# Designing a minibinder against a Streptomyces anti-sigma factor antagonist

The target was an anti-sigma factor antagonist from an unclassified Streptomyces.

Target sequence: MPREPVSPAQQIHVYETAGRTVVQLHGEIDIAVVLRVTAEMDAAINRPNTDVVVDLGPVEFLDCSGLGLLCRARRRAEERGGRLTLVCPHPRIRRMLRIVELDRVFAVTSTVDEALGVRTPAS

Starting binder sequence: PPPFLALLDAAGKQRVLEALRPIYEVTEARQKRKLRAAKSRATKWEIRQDIIALRRIYEDLMEDVLAP

Co-folded model of the target and the binder:
Amino acid sequence: MPREPVSPAQQIHVYETAGRTVVQLHGEIDIAVVLRVTAEMDAAINRPNTDVVVDLGPVEFLDCSGLGLLCRARRRAEERGGRLTLVCPHPRIRRMLRIVELDRVFAVTSTVDEALGVRTPAS
Amino acid sequence: PPPFLALLDAAGKQRVLEALRPIYEVTEARQKRKLRAAKSRATKWEIRQDIIALRRIYEDLMEDVLAP
């Protein structure tokens, strides 16, 4: 049977650029998704590039389980002497991070290019 | 230099834990509603496992906050 181009939402995509590992999350990051992606997140952090960018740009929803995923990822990156940067353009998610004081633990940027140190003109 | 959470005094750590608790409670309540709405035993079992996993994730998060 030919496969219709009905792509299930991919929840995690990992790539390397500019000496960094980028982990891009998509959609609603609830407990079921967290349980499915934790192993791939851990594997991404264990790559030779110890600096990791977690891109929340395509994320639609994040709850307590999602916060746990991010904090686990930060701890594991830190254990390897690396750093975890969050890309989060979402005001509501940034407010949640600020309320729980995690906005100071992560370097938080609005775009991947900012996280990589590459300036991108607006619009 | 140590992580920012490691620099918090006891009062600061308590504030973070108090901010995390309602976020956990809303998350857990959503899962419990899913459990009540589920029709099959297999689906109920999966949701119960998710609730257990969520609690463990929350406990690990609290341990991270309390770590020196």

All structures and binding effects described here were computed, and only experiments could confirm them.

## The binder's N-terminal loop and two helices

The first mutant, P3L+I57L, was a far poorer predicted binder than the starting design. The binder's P3, in its N-terminal loop, had rested against target E78, while I57 in helix 2 had packed on target S65 and G68. The mutant could not be placed reliably on the target, so its contacts were unknown. Leucine matches isoleucine in size but branches differently, which may matter against such small residues, although either edit could have been responsible. The starting design remained the parent sequence, the one on which further edits were made.

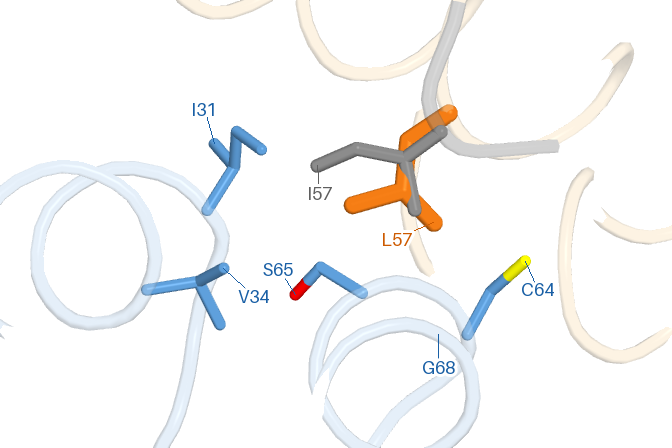
The I57L site, with the old side chain in gray, the new one in orange, and target residues including C64, S65 and G68 in blue. The close-ups each come from a single predicted structure, whose polar contacts are dashed; the text goes by what most predictions agree on, which may be fewer bonds.

With F4Y+A19L, predicted binding was greatly reduced, and neither edit was kept. In the binder's loop, F4 had touched target R104 and V105, whereas Y4 reached only R104. In helix 1, binder A19 had met target I99 and V100, whereas L19 met only V100. Both side chains grew, yet each lost a hydrophobic partner, suggesting that added bulk did not make a closer fit.

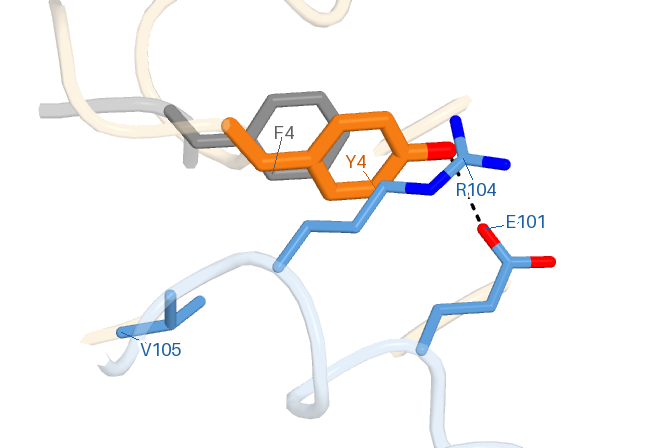
F4Y beside target E101, R104 and V105.

F4P improved predicted binding and became part of the parent sequence. The binder gave up the packing of F4 on target R104 and V105, and P4 made no lasting contact in its place, so the contacts did not explain the gain. One possibility is that the loop settled more easily without an aromatic ring at this position.

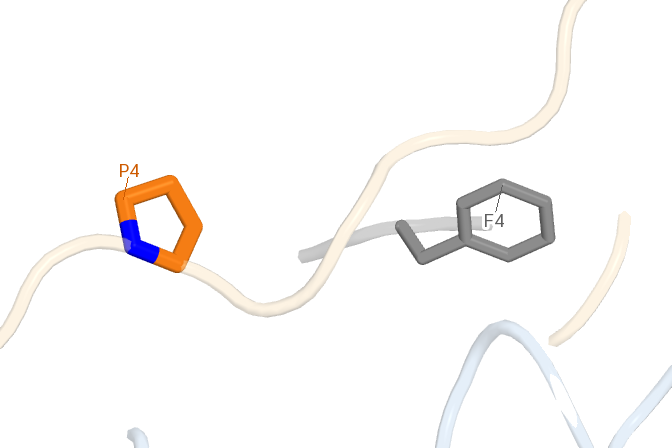
F4P, with the old binder laid onto the new pose and no target residue near enough to draw.

## The target's surfaces around C64 and E101

I23M+D64E underperformed the new parent sequence in silico and was set aside. Binder I23, in helix 1, had packed on target C64, L67 and V100; methionine kept C64 and L67 but exchanged V100 for D63 and M96. In helix 2, binder E64 preserved the salt bridge that D64 had made with target R75 and added packing on C71 and R75. Elsewhere, binder R15 moved away from the like charge of target R104, but binder K34 lost its salt bridge to target D30. That loss may have outweighed the extra packing.

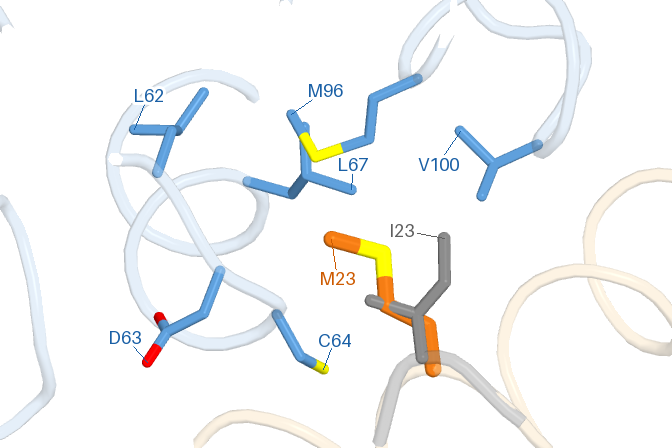
I23M among target D63, C64, L67, M96 and V100.

Predicted binding was essentially unchanged by L8F, which was not carried forward. The binder's loop residue L8 had only grazed target E101 and R104, while F8 packed on both and on V105. However, binder V16 lost its contact with target E101, so the larger ring may simply have traded one interaction for another.

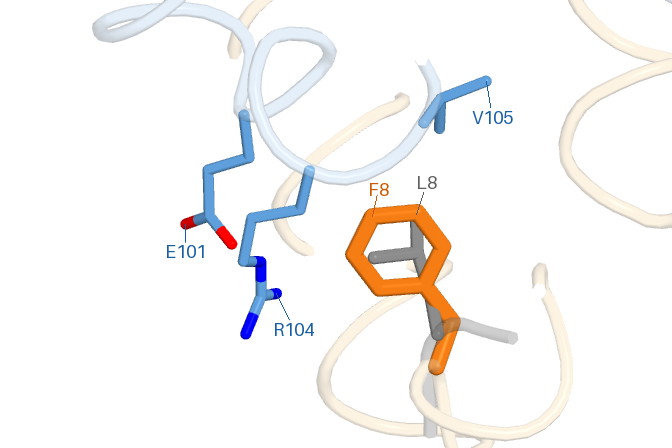
L8F next to target E101, R104 and V105.

The pair T27N+E46F was computed to be strongly unfavorable and was dropped. Binder T27, in helix 1, had packed on target D63 and C64 and hydrogen-bonded to the C64 backbone. Binder E46, in helix 2, had lain against target R3. No dependable model of the mutant complex emerged. Asparagine may have fitted poorly so near the target's backbone, or phenylalanine may have been a poor substitute for an acid beside arginine; the pair could not distinguish these explanations.

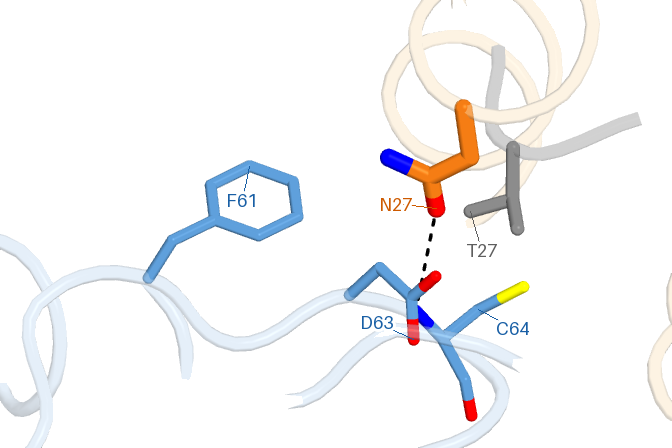
T27N with target F61, D63 and C64.

A6S+R21E performed about as well as the parent sequence in silico and was not adopted. Neither binder position, 6 in the loop or 21 in helix 1, touched the target consistently before or after, although binder I57 picked up a contact with target G68. Lying outside the interface probably explained why even a charge reversal was tolerated.

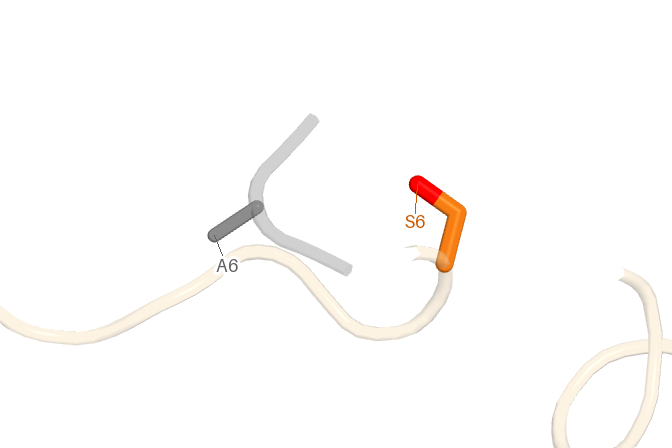
A6S, with the old binder superimposed on the new pose and no target residue within drawing range.

The L5W mutant was a better predicted binder and became the parent sequence. Binder L5 had packed on target V105; W5 instead lay against target E101 and L102 and hydrogen-bonded to the backbone of V100 and E101. Nearby, binder P1 gained target E78 and E79, and binder P4 took over V105. Binder A19 lost target V100, while binder R15 no longer sat close to the positive charge of target R104. Tryptophan combines a broad ring with a hydrogen-bond donor, which plausibly suited a site offering both nonpolar surface and accessible backbone.

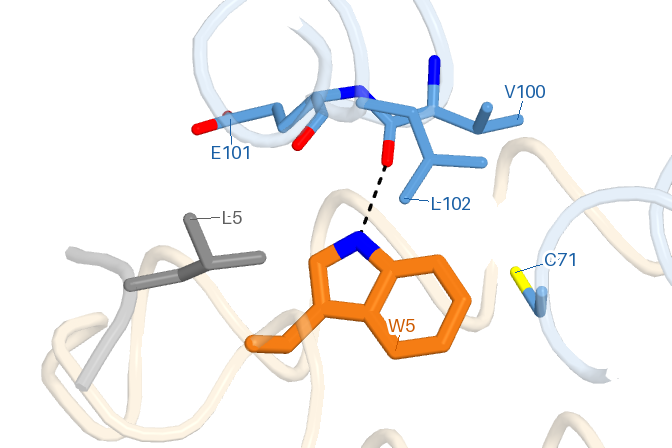
L5W near target C71, V100, E101 and L102, with the old binder laid onto the new pose.

## Helix 2 and the target's R3 and I31

A42F made no appreciable difference to predicted binding, so the parent sequence stood. Neither alanine nor phenylalanine at this helix 2 position held a steady contact with the target, and the added hydrophobic surface apparently went unused. The hydrogen bond from binder W5 to the backbone of target E101 disappeared without evident cost.

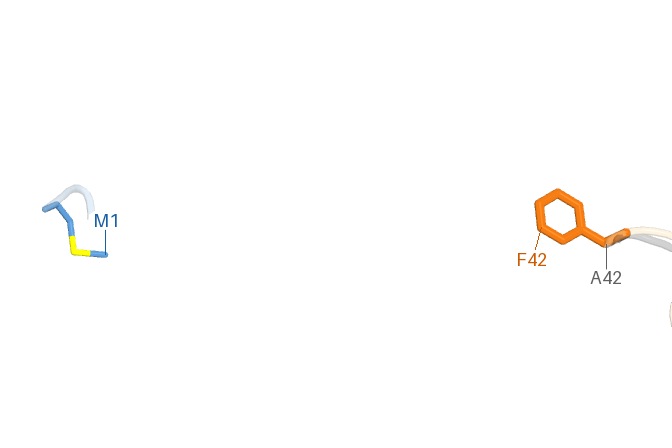
A42F and target M1.

D50H was computed to be roughly neutral and was not retained. Binder D50, further along helix 2, had formed a salt bridge with target R3 and packed on I31. Histidine lost the bridge but touched both I31 and A32 of the target, and binder W5 again lost its bond to target E101. Either the salt bridge contributed little, as is common near solvent, or the new packing compensated for it.

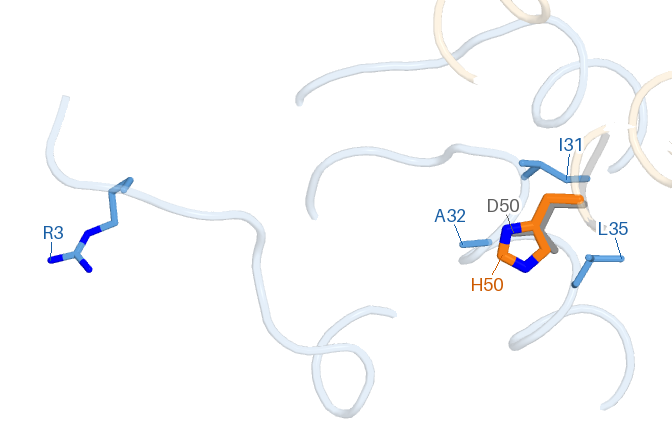
D50H facing target R3, I31, A32 and L35.

Combining P4I+D50N left predicted binding about level, and the parent sequence stayed as it was. Binder I4 kept proline's contact with target V105 and added C71. Binder N50 remained on target I31 without the bridge to R3, and the bond between binder W5 and target E101 was absent once more. Unless the edits offset each other, position 4 did not specifically need proline, nor position 50 a negative charge.

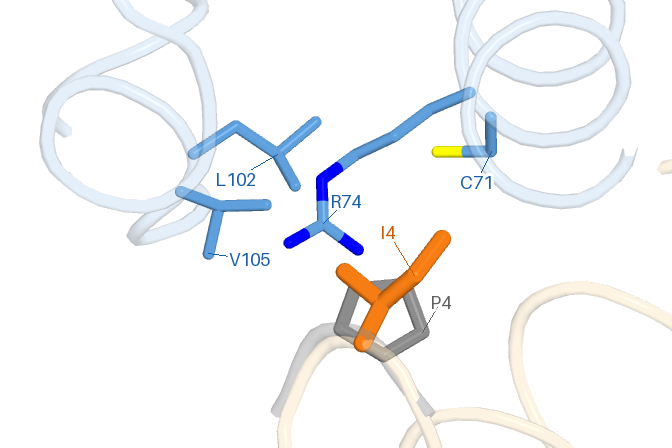
P4I alongside target C71, R74, L102 and V105.

## The helical faces opposite target D30, I31 and F61

T27Y sharply reduced predicted binding and was discarded. In the parent sequence, binder T27 sat against target D63 and hydrogen-bonded to the backbone of C64. With tyrosine, the binder had no trustworthy placement on the target. This single edit showed that position 27 was sensitive in its own right, most likely because there was too little room for a large ring.

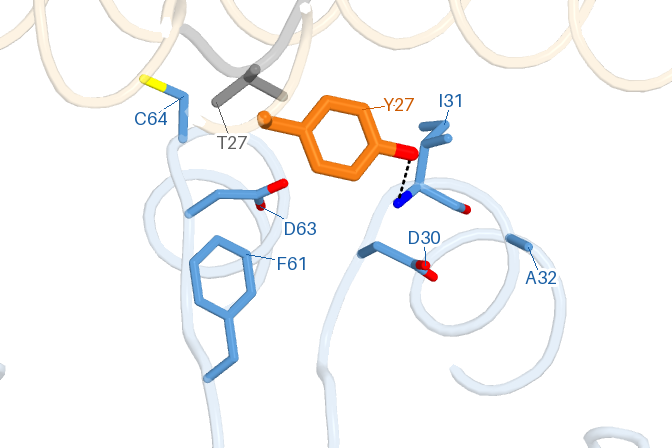
T27Y amid target residues including I31, F61, D63 and C64.

The K34T mutant underperformed by a wide margin in silico, so lysine stayed. Binder K34, in helix 1, had only brushed target D30 in this parent sequence, and T34 made no persistent contact. Binder R30 also lost target F61, and binder W5 lost both its packing and its hydrogen bond with target E101. The slight direct contact hardly explained so large an effect, but a long, positive side chain can attract an aspartate without packing tightly and may have helped orient the helix.

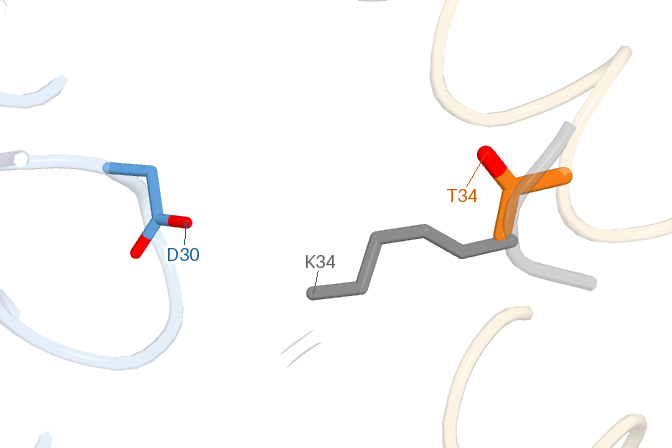
K34T opposite target D30.

A53L gave a much poorer predicted binder and was also left behind. Binder A53, in helix 2, had nestled against target I31 and L35, whereas the position of the mutant on the target was too uncertain to assign contacts. Leucine is chemically compatible with those neighbours, so the likelier problem was size: alanine's methyl group may already have filled the available space.

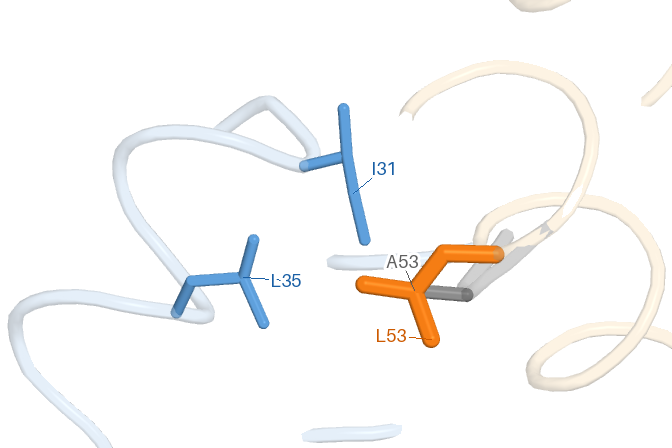
A53L against target I31 and L35.

L7F+T27G outperformed the parent sequence in silico, and both edits were carried forward. In the binder's loop, L7 had made no stable contact, but F7 packed on target R104 and V105. Binder G27 gave up threonine's hydrogen bond to target C64 and only skimmed F61 and D63. Around it, binder I23 gained target D63 and M96, and binder V26 gained target F61, while binder Y24 lost target C64 and binder W5 lost target E101. The new ring may have anchored the loop, and glycine may have let helix 1 settle closer, consistent with the poor showing of both mutants carrying larger residues there. Neither edit was tested alone, so the credit could not be divided.

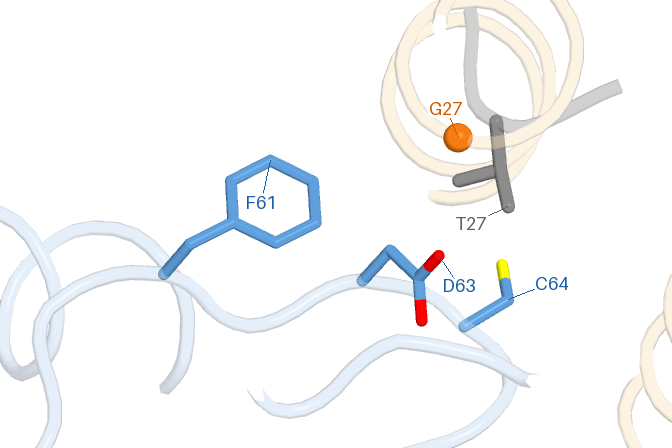
T27G beside target F61, D63 and C64.

For W5Q+R30Y, predicted binding was greatly reduced, and the parent sequence was retained. Binder W5 had hydrogen-bonded to the backbone of target V100 and packed on L102, whereas Q5 scarcely reached target R104. Binder R30, in helix 1, had formed salt bridges with target E28 and D30 and packed on E28 and F61. Tyrosine touched both acids and hydrogen-bonded to E28, but offered no positive charge. Binder Y24 regained target C64, while binder P1 lost target R75, E78 and E79. A loosened loop, lost charge pairing or both could have accounted for the decline.

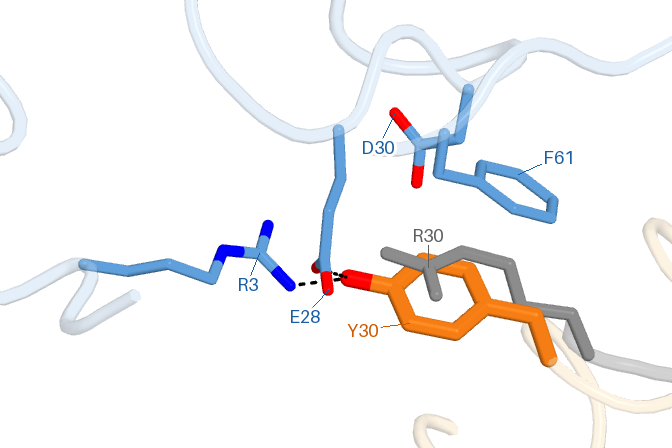
R30Y with target R3, E28, D30 and F61.

V16W+D50W was computed to be highly unfavorable and was not kept. Binder V16, in helix 1, had packed on target V100 and E101; W16 kept V100 and hydrogen-bonded to its backbone but lost E101. Binder W50 touched target I31 and A32, just as D50 had. Although binder W5 gained target V105 and binder L20 gained target C64, binder P1 again came away from target R75, E78 and E79. Because position 50 had tolerated other residues, crowding of the loop by W16 was a reasonable suspicion, though W50 could not be cleared.

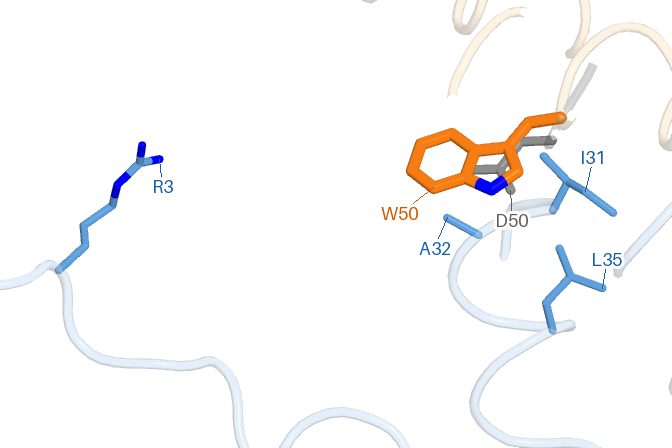
D50W near target R3, I31, A32 and L35.

## The interface as a whole

The best design of the series carried F4P+L5W+L7F+T27G and was a far better predicted binder than the starting design.

Final binder sequence: PPPPWAFLDAAGKQRVLEALRPIYEVGEARQKRKLRAAKSRATKWEIRQDIIALRRIYEDLMEDVLAP

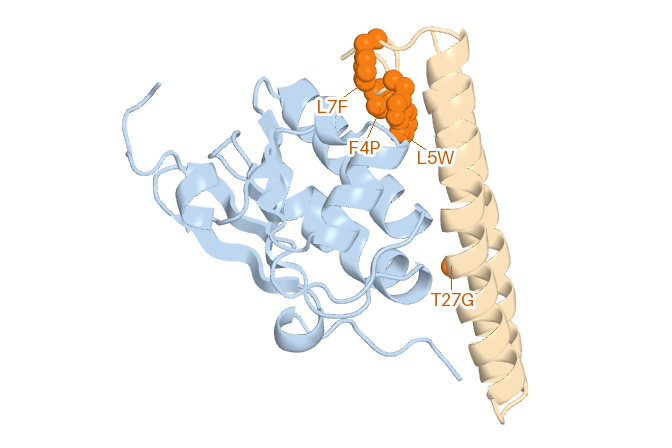
The whole final complex, with the target in pale blue, the binder in pale orange and the side chains that differ from the start as orange spheres.

In the binder's loop, the predictions favored aromatic residues at particular places along the target's V100 to V105 stretch: tryptophan at 5, which both packed and hydrogen-bonded, and phenylalanine at 7, tested only together with G27. Position 4 did better with proline than with phenylalanine, and a ring at 8 added nothing.

Along the helices, the modelled interface rested on nonpolar side chains. Binder V16, A19 and L20 covered the target's I99 to E101 segment, and binder I23, L54, I57 and L61 surrounded the region of target C64 and S65. The predictions favored small residues at binder positions 27 and 53. They also favored keeping long, positive side chains opposite target E28 and D30, with direct evidence for binder K34 and only paired evidence for R30. Binder positions 6, 21, 42 and 50 accepted some substitutions without benefit.

The changes to avoid, on these predictions, were added bulk at binder positions 27 and 53, possibly also at 16 and 19, and removal of the positive charges facing the target's acidic loop. New contacts alone were a poor guide, since several mutants gained them without any improvement in predicted binding.